Side-chain replacements in a minibinder against a TlpA family disulfide reductase

The target is a TlpA family protein disulfide reductase from Colwelliaceae: MKLQSICLAASLFLLTISNAFAEQKASSNTPSNIVPDWQLTMQNGEPINWKMFEGKPVILHFWATWCPYCKRLQPKLVELVEKHPEVVLVGISFNEDEDAKPQDVLAERGYTFKTAVNGEEAVRKFGVSGTPTTFFIKRNGEAIFKYTSSDIKDPRLLKATQVIAEK

The starting design is a minibinder of 77 residues: DEEEDDREFLREMRQEIRRLERRLERLEAAGAAPGADDDDDDDDGPSPESAAARRRYRRLRRRYLRLRADYAEAAQQ

Predicted structure:
């Protein structure tokens, strides 16, 4: 076997690896989880829409007033945005009883973050199947984490908040 | 504080379970519970209001049963 043939084979192998790496990198540039648009109302009848939050990092919290797991999680979500004040916490209440007052319930719990009411259209658009469901959304509108538990000690909660807070 | 948080969670679950029980009882008294199998194949079905009440009853019953199971499991810890 000639020495030149070995060197040519090694060069072709390195070029092949480089091409595969470049193709892999190009395939990973496509955004995969851009959140849908939504237009809802607050308890007082004022509009609340996704466009109001464009360009901001958002924790979007799907919940209900009757949900004990939601009540357990909410103090942690408030703590996260207190640590990262650039992050907006927004609720979407759904599957409520007819007389429910979700914004009043948040105020009674000592919270000031806004919540949409009658959020069933957003539930459908996001594919939400239960409460709580919480999305962590980057400034570009990409949801990087979907959390369906109420474990307030889960280290992923802080990590996801830090990631979406990054510029 | 973790032990106090767990006690509060159990209290909230019990309160919601009792609320659901009362609501289900009211709906049952109003005839919204699933009837006997007599209603399964009726194409004309009940009025829109009766159908809505039955869907509400089924939804609340699923929520009640799930929450009751969760409470039983959590209370054993």

All structures here are computed, and each outcome is a prediction of how binding changes, with no measurement behind it.

The site centres on the target's W66, in a loop, and P68 and Y69, in the adjoining helix. On one side of this largely nonpolar patch are the target's positively charged K71, R72 and K153, and on the other is a loop bearing N95, D97 and E98.

The binder covers the site with two helices. From the first, F9, M13 and E16 rest on the central patch, E2, D6 and E12 pair with the positive charges, and R23 pairs with target D97. From the second, R56, R59 and R63 reach the acidic loop, while R63, L67 and D70 meet the patch. Each trial starts from the best design so far and is judged against it.

Trial 1 makes E12D in the first helix, where the glutamate lies against target K71 and forms a salt bridge with it. The predicted effect is strongly positive, and E12D is carried forward. The aspartate keeps both interactions, so the contacts alone do not explain the gain. A side chain shorter by one carbon may hold the same charge pair with less loss of freedom.

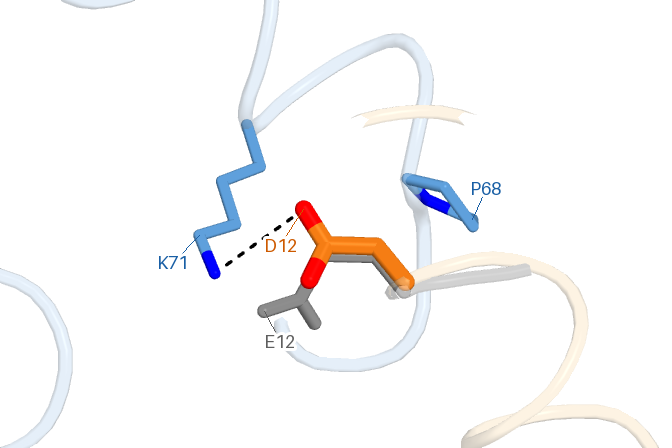
E12D is shown near target P68 and K71, with the old side chain in gray, the new one in orange and target residues in blue. The close-ups each come from a single predicted structure, whose polar contacts are dashed; only those that persist from model to model count as bonds in the text.

Trial 2 combines F9Y+D12I+R63L. Binder F9 sits against target P68, Y69 and R72, D12 pairs with K71, and R63 lies on W66 while pairing with D97. The combination is predicted to be strongly deleterious and is dropped. The variant cannot be placed reliably on the target, so its contacts are unknown. Removing two charged partners is a plausible cause, although no single replacement can be blamed.

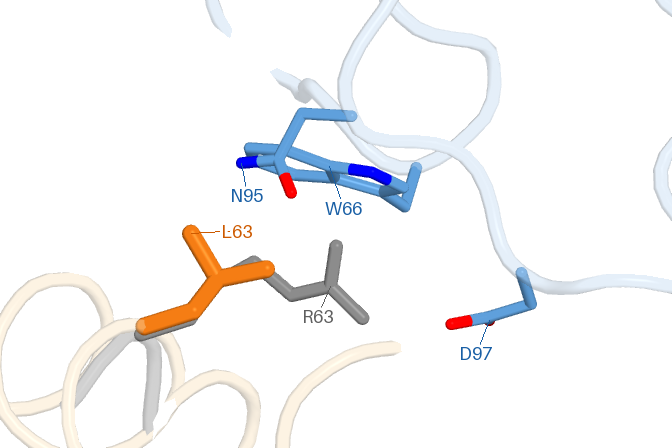
R63L is laid onto the earlier design's pose beside target W66, N95 and D97.

Trial 3 tests L60N in the second helix, at a leucine that only grazes target D97. The predicted effect is negative, and the leucine stays. The asparagine makes equally marginal contact with D97, so the reason may lie within the binder: asparagine favors a helix less than leucine does and offers less nonpolar surface to its neighbours.

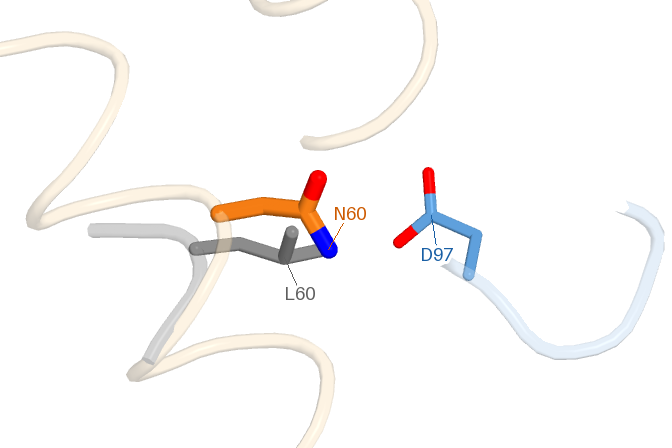
L60N is shown next to target D97.

Trial 4 introduces E2M+D12N+R63K. The original residues form salt bridges with target K153, K71 and D97, respectively, and R63 also rests on W66. Together they have a large negative predicted effect, and none is kept. No dependable model of the complex emerges. Two acids facing lysines become neutral, and the lysine at 63 retains the charge but lacks the flat end group of arginine, so any of the three could contribute.

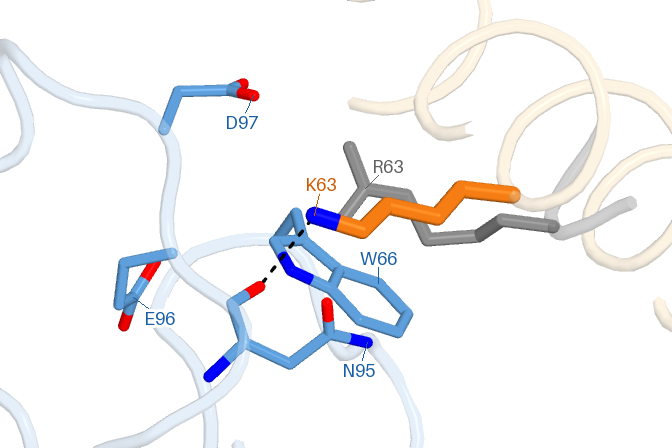
R63K is shown with target W66, N95, E96 and D97.

Trial 5 makes R59K, at a second-helix arginine that has only slight contact with target N95 in the best design so far. This is predicted to be neutral, and the arginine is retained. The lysine forms a hydrogen bond to N95. Such a bond may gain little when both partners could otherwise bond to water.

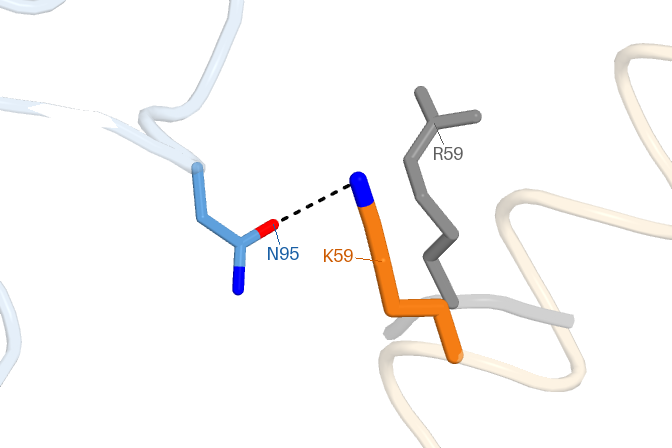
R59K is shown beside target N95.

Trial 6 tests L67F, further along the second helix, where the leucine now only brushes target P68. The replacement is predicted to be beneficial and joins E12D in the best design so far. The phenylalanine lies against both W66 and P68 of the target. Its larger ring probably covers nonpolar surface that leucine hardly reaches, and both tryptophan and proline make good partners for an aromatic face.

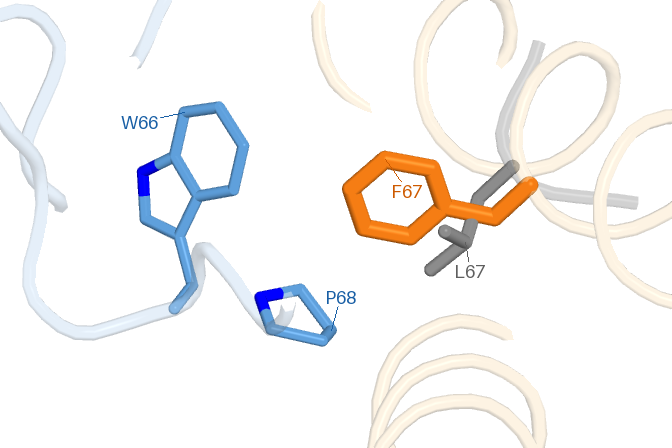
L67F is shown with target W66 and P68.

Trial 7 brings in three aromatic side chains with F9Y+L60Y+R63F. Beforehand, binder F9 contacts target P68, Y69 and R72, L60 skims D97, and R63 rests on W66. The predicted effect is strongly negative, so the set is discarded. The binding arrangement is too uncertain to interpret. Added bulk near the acidic loop, loss of a positive charge and the new hydroxyl at position 9 are all possible causes.

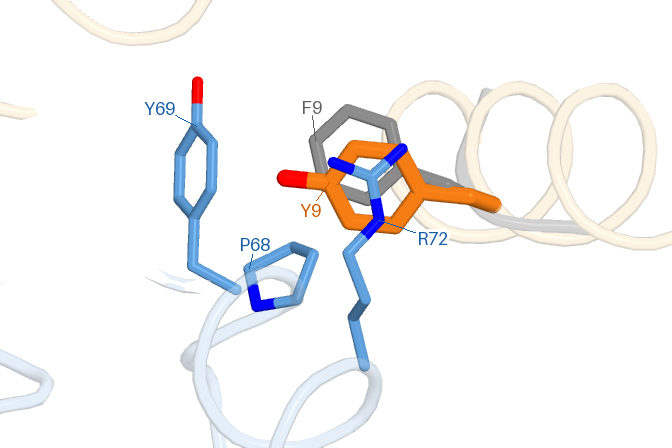
F9Y is superimposed on the earlier design's pose with target P68, Y69 and R72.

Trial 8 makes L60R alone, at the leucine on the fringe of target D97. It is predicted to be strongly deleterious and is not adopted. Although an arginine near an aspartate might be expected to form a salt bridge, no trustworthy placement of the binder results. Taken with L60N, this suggests that the leucine supports the binder's own structure. Another positive charge among binder R56, R59 and R63 may also be unfavorable.

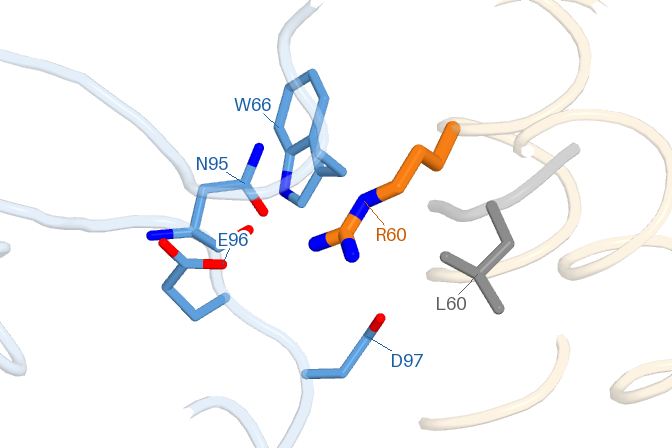
L60R is laid onto the earlier design's pose near target W66, N95, E96 and D97.

Trial 9 applies F9D+D12Y+R23K to the first helix. F9 covers target P68, Y69 and R72, while D12 and R23 form salt bridges with K71 and D97, respectively. The predicted effect is negative and large, leaving the best design so far unchanged. New contacts cannot be assigned with confidence. A small charged group replaces a ring on the nonpolar patch and K71 loses an acidic partner, either of which could be costly.

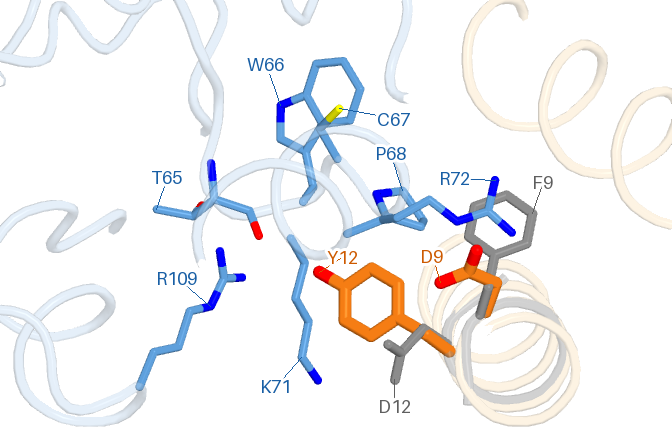
D12Y and F9D are overlaid on the earlier design's pose, with target residues including W66, P68, K71 and R72.

Trial 10 tests F67Y, adding a hydroxyl to the ring that lies on target W66 and P68. The predicted effect is neutral, and the phenylalanine remains. The tyrosine contacts P68 and Y69 instead. Exchanging one aromatic neighbour for another while staying on the proline appears to be an even trade.

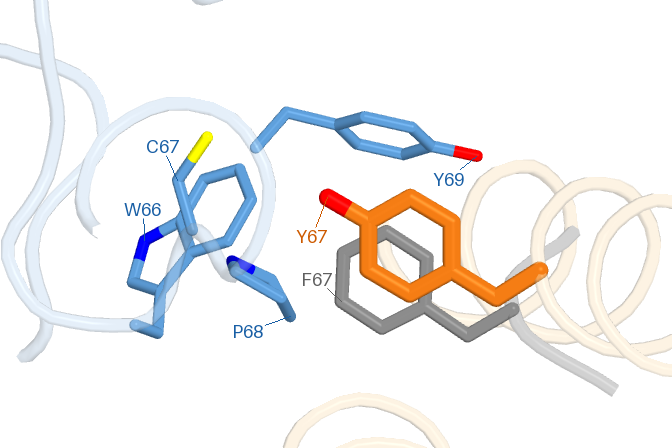
F67Y is shown with target W66, C67, P68 and Y69.

Trial 11 makes R59Y, at the arginine that lightly touches target N95. This replacement is predicted to be strongly deleterious and is set aside. The model gives no reliable view of the interface. Since lysine is tolerated here, the position may need a positive charge near the acidic loop, or a flexible chain where a rigid ring fits poorly.

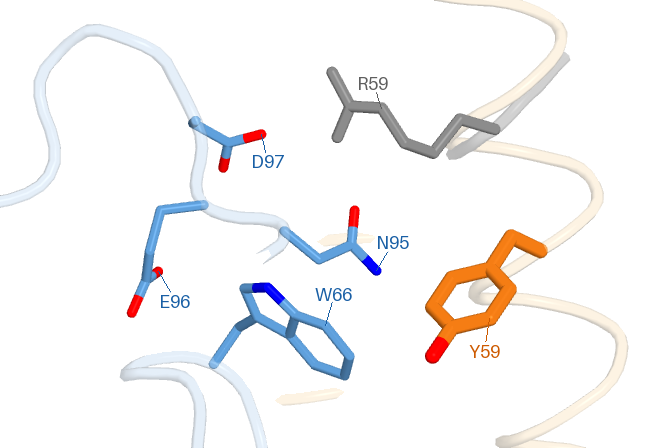
R59Y is placed on the earlier design's pose beside target W66, N95, E96 and D97.

Trial 12 combines F9D+D12E+R19Y. F9 sits on target P68, Y69 and R72, D12 pairs with K71, and R19, also in the first helix, forms a salt bridge with D97. A strongly negative effect is predicted, and the combination is dropped. The binder's position on the target is unresolved. D12E reverses the favorable replacement of trial 1, but its share cannot be separated from the loss of the ring at 9 or the charge at 19.

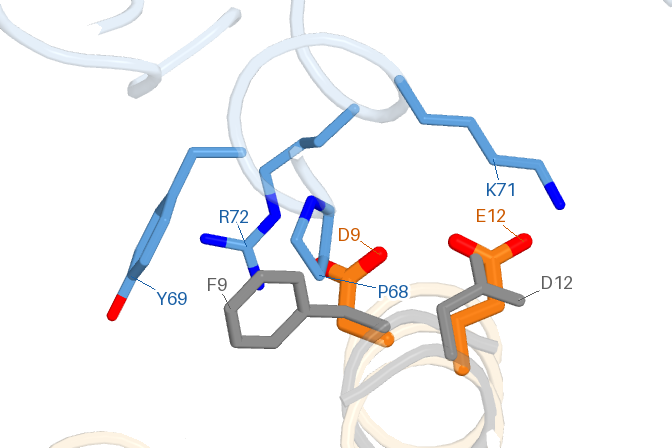
F9D and D12E are laid onto the earlier design's pose with target P68, Y69, K71 and R72.

Trial 13 introduces E2M+L60A+D70N. Binder E2 lies against target K153 in a salt bridge, L60 scarcely reaches D97, and D70 forms a hydrogen bond with Y69. These replacements are predicted to be strongly deleterious as a group and are not kept. With no credible bound structure, the cause remains open. Neutralizing two acids could weaken polar contacts, and trimming the leucine could loosen the binder's internal packing.

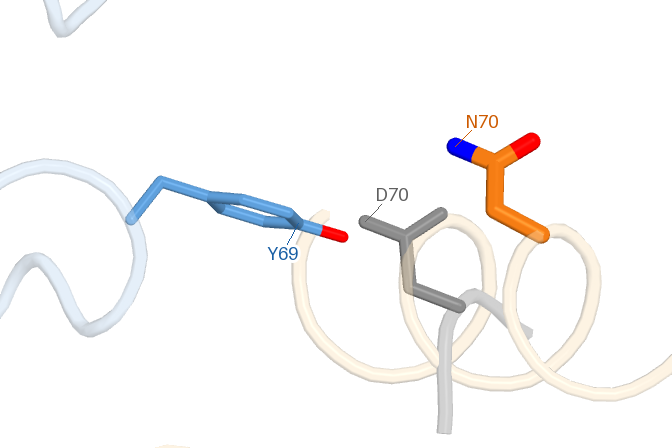
D70N is superimposed on the earlier design's pose next to target Y69.

Trial 14 tests M13F, at a first-helix methionine resting on target P68. The predicted effect is negative, so the methionine stays. The phenylalanine touches Y69 as well as P68, and the contacts therefore do not account for the loss. A flexible methionine may fit among the surrounding rings more easily than another ring does.

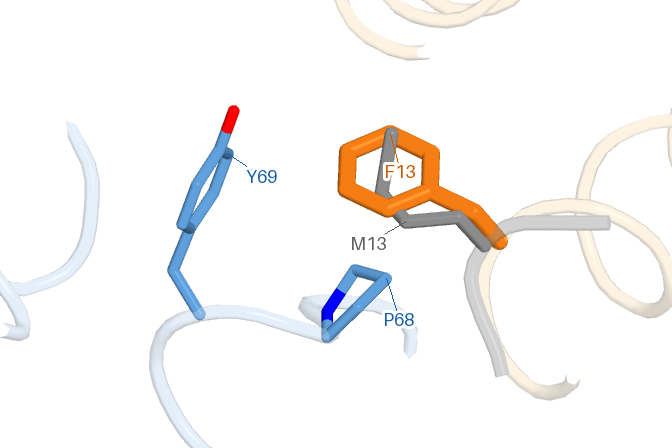
M13F is shown with target P68 and Y69.

Trial 15 makes F9W, enlarging the ring that contacts target P68, Y69 and R72. It is predicted to be deleterious, and F9 is retained. The tryptophan meets the same residues, so no lost partner explains the result. The larger ring may fit this space less closely or push neighbouring side chains out of place.

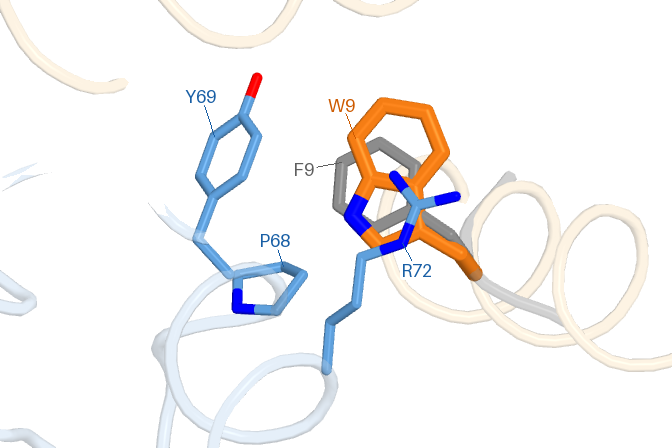
F9W is shown against target P68, Y69 and R72.

Trial 16 tests R63W, at the second-helix arginine lying on target W66. Here the predicted effect is strongly negative, and the arginine is kept. No well-defined complex is obtained. Arginine can lie along a tryptophan ring while presenting a positive charge to the nearby acidic loop, a dual role that a bulky neutral ring probably cannot fill.

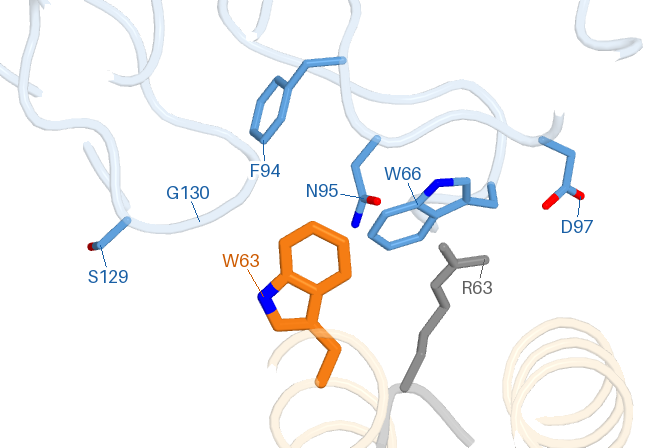
R63W is overlaid on the earlier design's pose, with target residues including W66, F94, N95 and D97.

Trial 17 combines E2D+R23M+R59K. E2 and R23 lie against target K153 and D97, respectively, each in a salt bridge, and R59 just reaches N95. The combination is predicted to be beneficial, and all three replacements are carried forward. D2 keeps the salt bridge to K153, M23 touches D97 without a charge pair, and K59 forms a hydrogen bond to N95. Elsewhere, binder R63 regains its salt bridge with target D97, binder R56 loses its bridge with E98, and binder E16 comes close to the like charge of D97. R59K alone is neutral in the earlier design of trial 5, and the gain cannot be assigned to any one of these mixed changes.

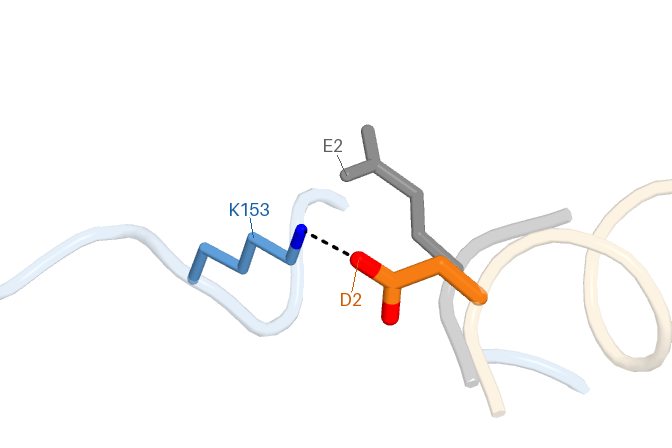
E2D is shown beside target K153.

The best design overall carries E2D+E12D+R23M+R59K+L67F and is predicted to bind far better than the starting design, with a confidently modelled interface: DDEEDDREFLRDMRQEIRRLERMLERLEAAGAAPGADDDDDDDDGPSPESAAARRRYRKLRRRYLRFRADYAEAAQQ

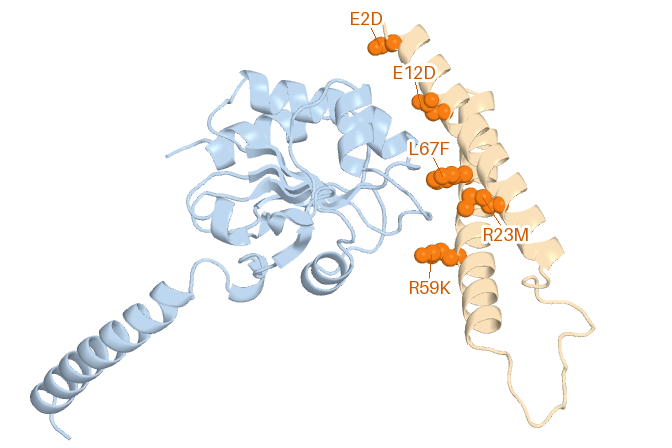
The final complex is shown with the target in pale blue, the binder in pale orange and the side chains that differ from the start as orange spheres.

Against this target, the predictions favor closely fitted nonpolar side chains over W66, P68 and Y69. Binder position 67 benefits from an aromatic ring, with phenylalanine and tyrosine about equal. Greater bulk is not a general advantage, since phenylalanine is preferred to tryptophan at 9 and methionine to phenylalanine at 13.

Around that centre, the predictions favor complementary charges. Acids at binder positions 2, 6, 8 and 12 face target K153, R72 and K71, and the clearest evidence is for aspartate over glutamate at 12. Binder D70 bonds to target Y69, though it is never tested alone. Toward target N95 and D97, the favored design has arginine at 19 and 63 and lysine at 59, where arginine serves about as well, while methionine is accommodated at 23. The changes to avoid are tyrosine at 59, tryptophan at 63 and polar replacements of L60, which seems to matter despite its slight contact with the target. Every combination that replaces F9, D12 or R63 is also predicted to bind much less well, although the individual contributions remain unresolved.